Designing a nanobody against an anti-sigma factor antagonist

The target is an anti-sigma factor antagonist from Lachnospiraceae, possibly a single domain of it. The site spans a helical stretch from R24 to E36 and the N-terminal segment, M1 to L5, which pairs backbone to backbone with the nanobody's CDR3 loop. All structures and binding effects here are computed and would need checking by experiment.

Target sequence: MEYELNGVNLIVHLPGELDHHSVRTLPQDIELLFGEYEIRRIIFDFSAVTFMDSSGIGAVLGRYKRMCERDGDITLYGMNRRTRKLLEMAGVGKLAAMYEKKEEALKR

Starting nanobody: DVQLVESGGGLVQPGGSLRLSCAASGDLSGFSIVGWYRQAPGKQRELVATISNSGKANYADSVKGRFTISRDNAKNTVYLQMNSLRPEDTAVYYCNALKNIGPNIFRSYWGQGTLVTVSS

A model of the two together, with the target as the first chain:
């Protein structure tokens, strides 16, 4: 899993398959970064994602809850058509803004 | 590429000590944060200790005063000295590290784990 810092934004570059195996360590990786850097927003990069199951959705929701505890937020970008539909059906769109491109997710 | 290999696990009696090692196959100086996690049977993986690139160590309350994390960049190794071991410390222990691979870009690495059994 690769991570990129941009100011107070943590960009998570998600792998092609977002499942139980690939998301297993995501919470722990992010908590290490919280200990070293000030992070107010997690930005999920879905550009490489071609498959996602309920574990992948759960990972996004888990990070949303964690960021609420920290008075921060999450955003998403780069979803393909199928991935976006799955996230919307799970209600993620009501919790987090979804963008087409990285630059949009970084702006405010 | 970097590999993390844990060693030092084993069977120990309560009150005993073990020293875990996490050896990196690459230059450890590029790692921003290194941590030890553990997972007991049927439980979630939990943080045990971290050491930052500034040398600051943090510990879970359950191990504070008994465990010490340290870092030897010359040997590309991170250590977890575990003293006064208790049966509840029984778990698979994992090394985790975030390596800086570019300007503000990090890659996570995990070891395969080493089993520690504290038998009463």
């Amino acid at each position: 899993m690769e991570y990129e810092l941009n100011g107070v934004n943590l960009i998570v570059h998600l792998p092609g398959e977002l499942d139980h195996h690939s998301v297993r360590t995501l919470p722990q990786d992010i908590e290490l970064l919280f200990g070293e850097y000030e992070i107010r927003r997690i930005i999920f990069d879905f550009s490489a994602v071609t498959f996602m199951d309920s574990s992948g959705i759960g990972a996004v929701l888990g990070r949303y809850k964690r960021m609420c505890e920290r008075d921060g937020d999450i955003t998403l970008y780069g979803m393909n058509r199928r991935t976006r539909k799955l996230l919307e059906m799970a209600g993620v769109g009501k919790l987090a803004a979804m963008y087409e491109k990285k630059e949009e997710a970084l702006k405010r | 590429d970097v590999q993390l290999v844990e060693s030092g696990g084993g069977l120990v009696q309560p009150g005993g000590s073990l020293r875990l090692s996490c050896a990196a196959s690459g230059d450890l100086s590029g790692f921003s944060i290194v941590g030890w996690y553990r997972q007991a049977p049927g439980k979630q993986r939990e943080l045990v200790a971290t050491i930052s690139n500034s040398g600051k160590a943090n510990y879970a309350d359950s191990v504070k005063g008994r465990f010490t994390i340290s870092r030897d960049n010359a040997k590309n190794t991170v250590y977890l000295q575990m003293n006064s071991l208790r049966p509840e410390d029984t778990a698979v222990y994992y090394c985790n590290a975030l390596k800086n691979i570019g300007p503000n870009i990090f890659r996570s690495y995990w070891g395969q784990g080493t089993l520690v059994t504290v038998s009463s």

Numbering is sequential along each chain, and mutations are always in the binder. Each mutant is made from, and compared with, the working design, the best so far.

Is this binder improved by I33V/S52E? I33 in CDR1 packs on target L32 and E36, while S52 in CDR2 grazes E36. It appears not; predicted binding worsens. V33 keeps both contacts, and E52 only brushes target G35 and E36. Placing one glutamate near another may be the cost.

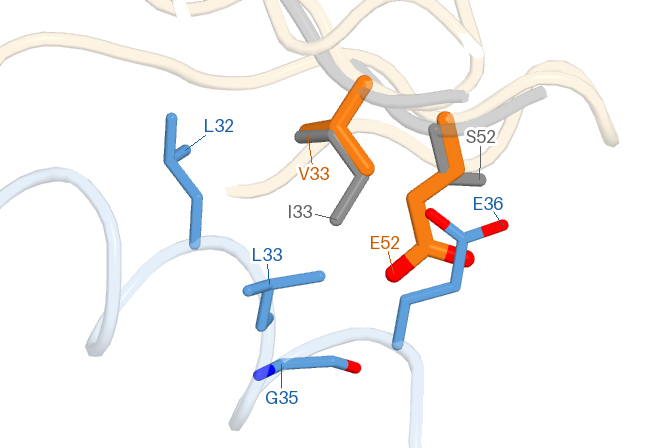
I33V/S52E near target L32 and E36, with old side chains gray, new ones orange and target residues blue. Here and below, any dashes link polar atoms that lie close in one sampled model; the description keeps to bonds found in a majority of the models.

Does binding survive S52N/I105L intact? S52 hardly reaches target E36, and I105 in CDR3 rests on target E4. Yes, and it is predicted to improve, so this becomes the working design. L105 keeps the E4 contact, while N52 packs on E36 and hydrogen-bonds to it. That bond is the likelier cause, though neither mutation is tested alone.

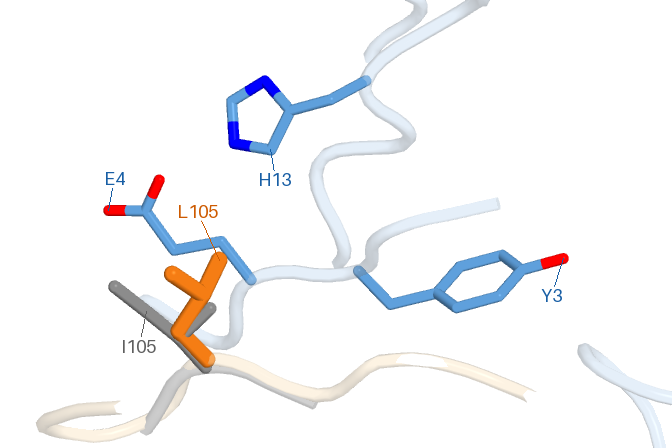
I105L beside target Y3, E4 and H13.

Is I33L/I101T deleterious to binding? I33 lies against target L32 and E36, and I101 in CDR3 against target E2. Yes, the prediction is weaker binding. L33 keeps its partners, but T101 scarcely meets E2, and binder R107 stops packing there too. Thinner cover over E2 may be responsible.

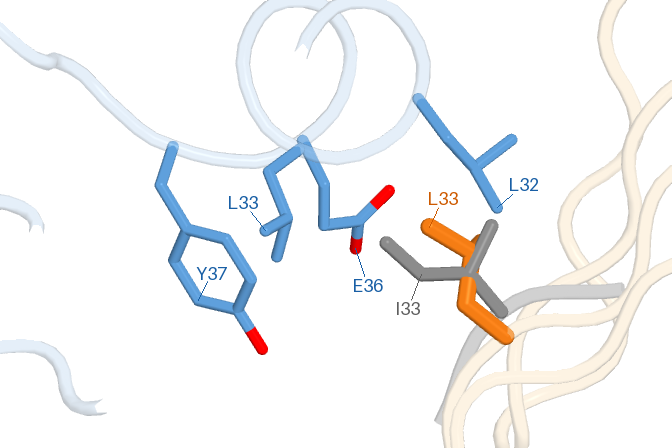
I33L with target L32, L33 and E36.

Would you keep I33V/S108W or drop it? I33 touches target L32 and E36; S108 in CDR3 pairs with the target's M1 backbone and hydrogen-bonds to D29. Drop it; predicted binding suffers badly. W108 contacts target Y3, D29, L32 and L33 and bonds to D29's backbone, but the M1 pairing disappears. V33 leaves L32, and binder Y37 and N52 lose hydrogen bonds, suggesting that the bulky ring displaces the interface.

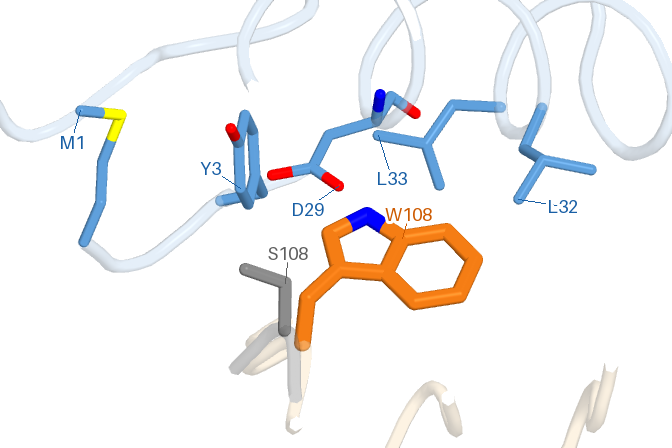
S108W among target M1, Y3, D29, L32 and L33.

Does I33T, at the residue packing on target L32 and E36, improve the binder? It appears not; modelled binding worsens. T33 still touches L32 and now hydrogen-bonds to E36, while binder N52 stops packing on E36. A polar group probably makes a poorer neighbour for the target's leucine.

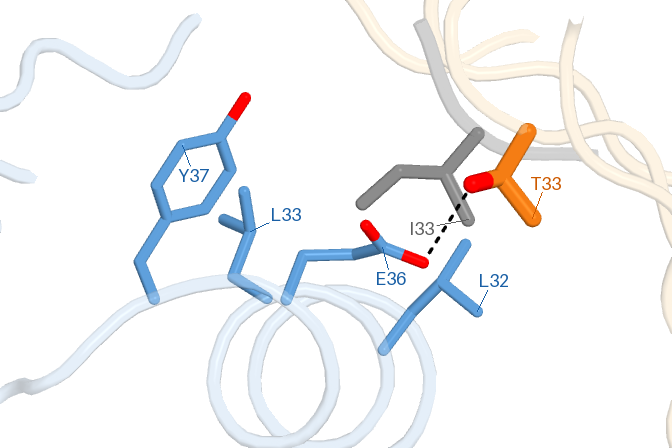
I33T beside target L32 and E36.

Does binding survive N96Y/I101H intact? N96 in CDR3 hydrogen-bonds to target D29, and I101 packs on target E2. No, it is expected to weaken. Y96 keeps the bond and reaches target L32, but binder L98 loses L32, and H101 finds no steady partner. Crowding at 96 or lost packing on E2 could explain it.

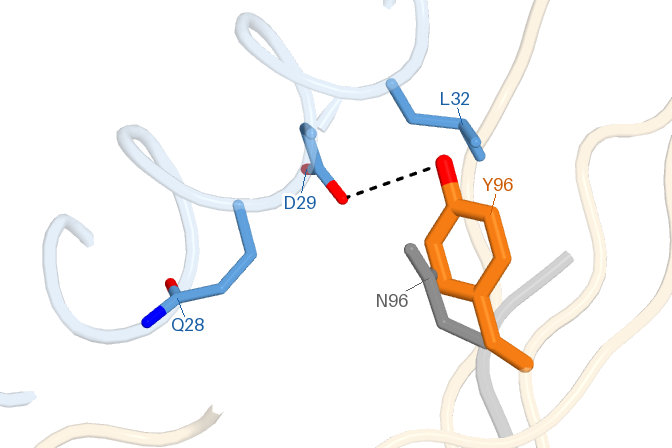
N96Y near target Q28, D29 and L32.

Is N52S/R107Q harmful to binding? N52 hydrogen-bonds to target E36, and R107 in CDR3 forms a salt bridge with target E2. Yes, it is predicted to be deleterious. S52 only skims E36, and Q107 bonds to the target's M1 backbone instead of E2. Two acidic residues lose partners, and either loss may matter.

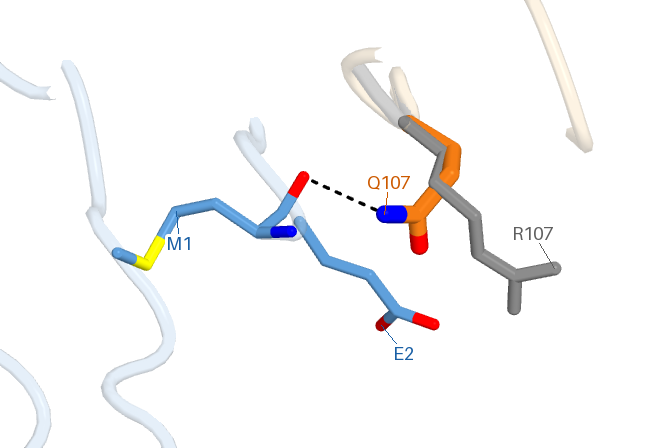
R107Q with target M1 and E2.

Would you keep or drop N96L, which replaces a hydrogen-bond partner of target D29? Keep it; predicted binding improves, making this the working design. L96 gives up the bond and packs on target L32. Hydrophobic contact seems worth more here, perhaps because binder S108 and W110 already bond to D29.

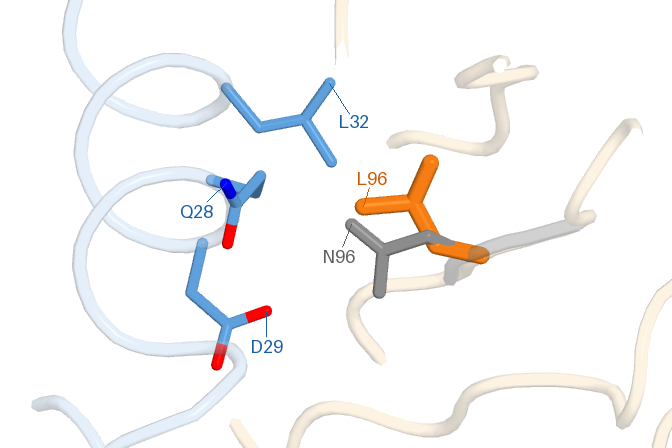
N96L beside target Q28, D29 and L32.

Is the binder improved by S108R, at the serine bonded to target M1 and D29? It appears not; computed binding is far worse. R108 retains the backbone pairing and forms a salt bridge with D29, but binder R45 and W110 stop packing on target Q28. Despite its complementary charge, arginine may be too long for this spot.

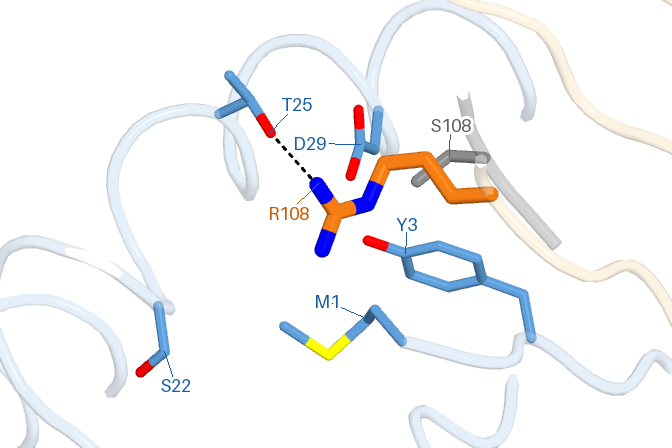
S108R near target M1, Y3, T25 and D29.

Does binding come through N104F/S108Y intact? N104 in CDR3 packs and pairs backbones with target L5, while S108 holds target M1 and D29. No, it weakens greatly in the prediction. F104 preserves the L5 contacts. Y108, like tryptophan, reaches target Y3, D29, L32 and L33 but abandons M1, and binder N52 loses E36. Bulk at 108 is again the likely culprit.

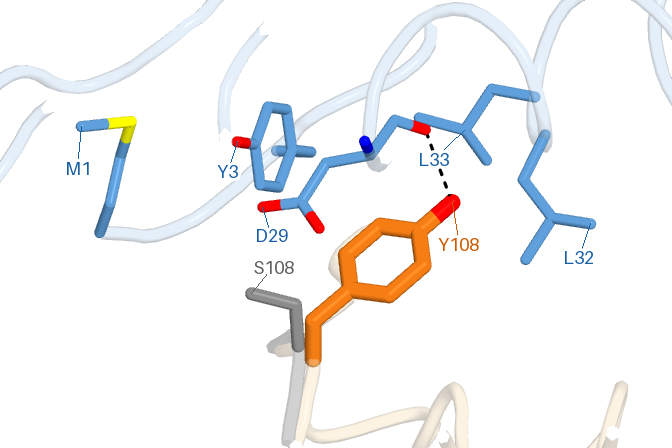
S108Y among target M1, Y3, D29, L32 and L33.

Is L105R, at the leucine resting on target E4, deleterious? No, its predicted effect is about neutral, and the working design keeps leucine. R105 still packs on E4 and adds salt bridges to target E2 and E4. Such pairs may gain little when water competes for the charges.

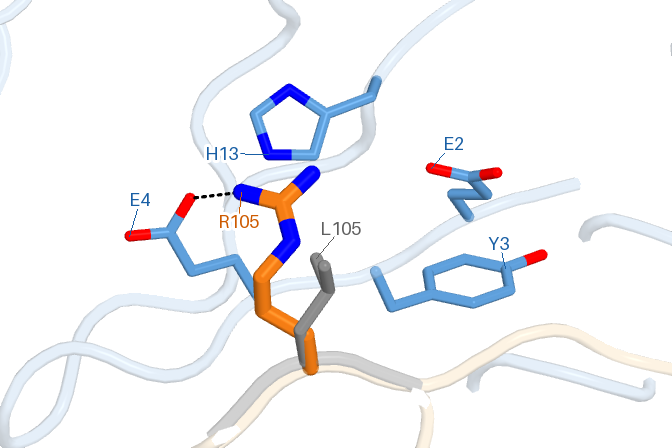
L105R beside target E2 and E4.

Would you keep I33V/L98F or drop it? I33 contacts target L32 and E36, and L98 in CDR3 contacts target L32 and L33. Keep it; modelled binding improves, and it becomes the working design. V33 holds the same partners, F98 extends to target Y3 and D29, and binder S108 gains another bond to M1. The ring plausibly fills the space between strand and helix, though its effect is not isolated.

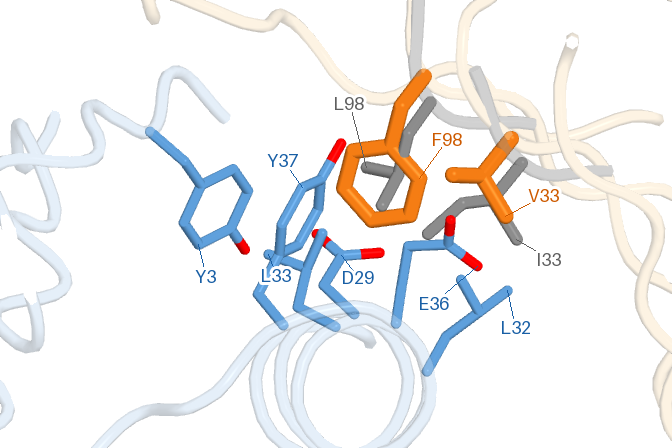
L98F/I33V with target Y3, D29, L32, L33 and E36.

Does S108R improve this newer design, where the serine bonds twice to target M1 and once to D29? It appears not; predicted binding worsens. R108 packs on target Y3 and makes the D29 salt bridge, but loses the extra M1 bond. Serine's short reach seems the better fit.

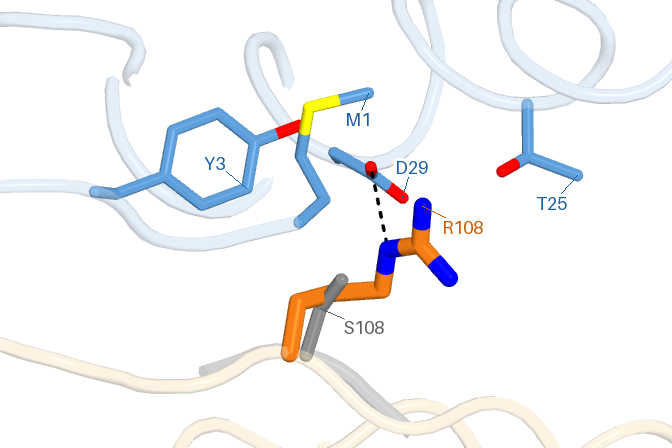
S108R beside target M1, Y3 and D29.

Does binding survive S108G, which removes the hydroxyl near target M1 and D29? No, it is predicted to weaken. G108 retains only the backbone pairing with M1. Small size is apparently not enough: the hydroxyl's bonds probably count, and glycine may also loosen the loop.

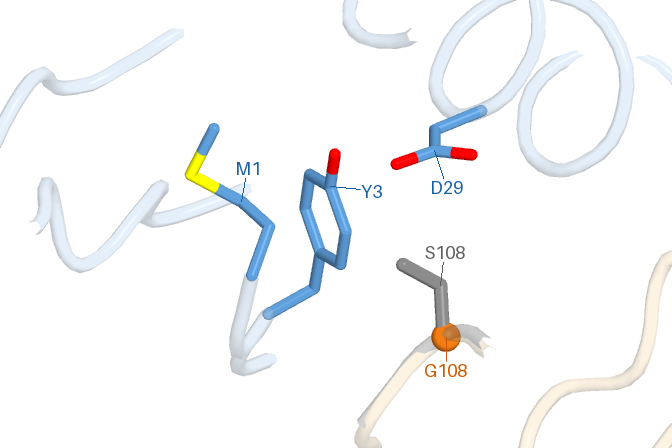
S108G with target M1, Y3 and D29.

Is L105I/S108G deleterious? L105 packs on target E4, and S108 bonds to target M1 and D29. Yes, computed binding declines. I105 maintains the E4 contact, while G108 again keeps only its backbone pairing. The glycine, unfavorable on its own, could account for the result.

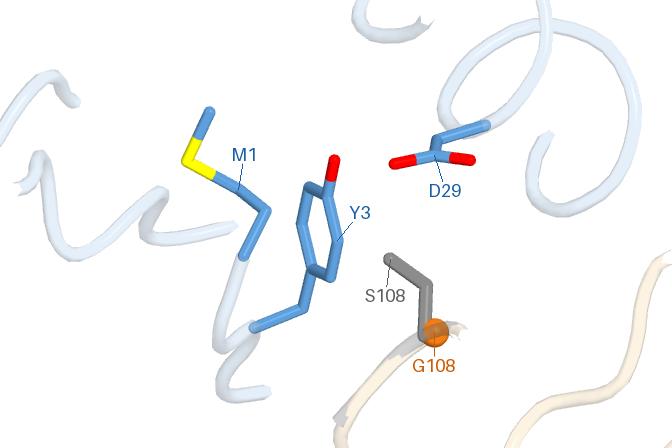
S108G near target M1, Y3 and D29.

Would you keep or drop L96M/F106Y? L96 packs on target L32, while F106 in CDR3 pairs backbones with target Y3 and packs on L5. Drop it; binding is expected to suffer. Both new residues make the same contacts as before, so the contacts do not explain the loss.

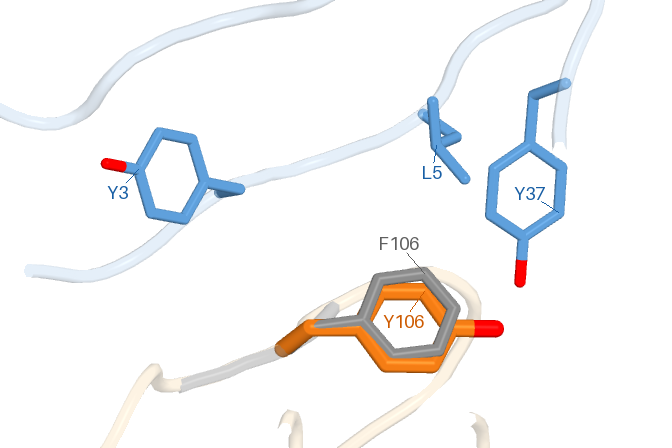
F106Y beside target Y3, L5 and Y37.

Is the binder improved by T50S/L96S? T50 in CDR2 and L96 both pack on target L32. It appears not; predicted binding worsens. S50 only grazes L32, and S96 leaves it, barely reaching target D29. Both serines are probably too small to cover the leucine.

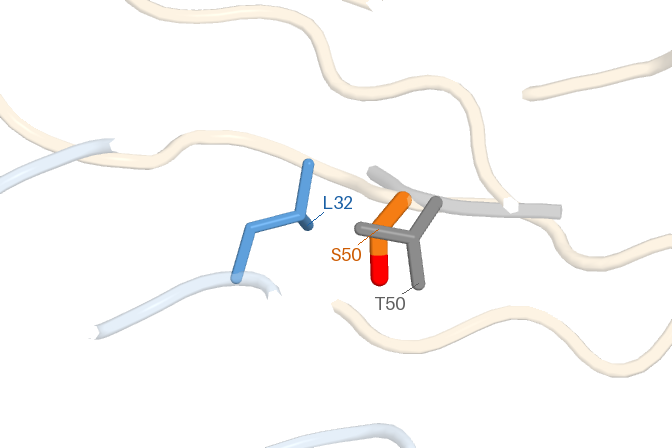
T50S next to target L32.

The best design overall carries I33V/S52N/N96L/L98F/I105L. It is predicted to bind far better than the starting nanobody, with a confidently modelled interface.

Final nanobody: DVQLVESGGGLVQPGGSLRLSCAASGDLSGFSVVGWYRQAPGKQRELVATINNSGKANYADSVKGRFTISRDNAKNTVYLQMNSLRPEDTAVYYCLAFKNIGPNLFRSYWGQGTLVTVSS

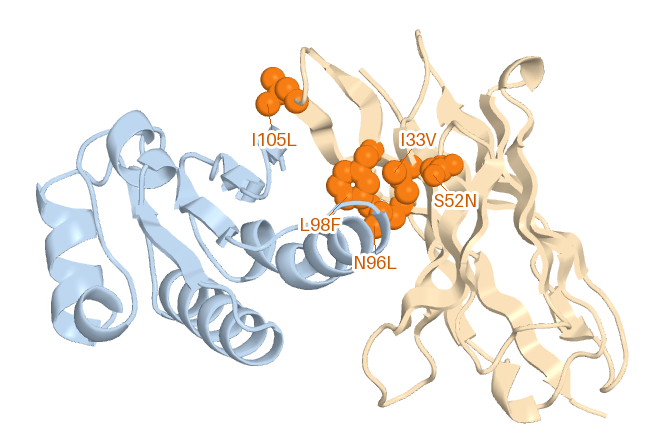
The final complex, with the target pale blue, the binder pale orange and side chains that differ from the start as orange spheres.

The predictions favor a binder that pairs with the target's N-terminal strand and covers target L32. Binder N104, F106 and S108 supply the backbone pairing, while V33, T50, L96 and F98 surround L32 with largely nonpolar surface, best served among these mutants by leucine at 96 and an aromatic ring at 98. Binder Y37, R45 and W110 hold target Q28, though none is varied here.

The target's acidic residues appear to need well-placed partners: binder N52 for E36, R107 and the nonpolar I101 for E2, and S108 and W110 for D29. Position 108 is the most clearly constrained, favoring a small hydroxyl side chain over glycine, arginine or large rings, whereas 105 tolerates leucine or arginine. The predictions argue against an acid at 52, against threonine at 33, against shrinking the side chains at 50 and 96 together, and against assuming that an extra salt bridge will help.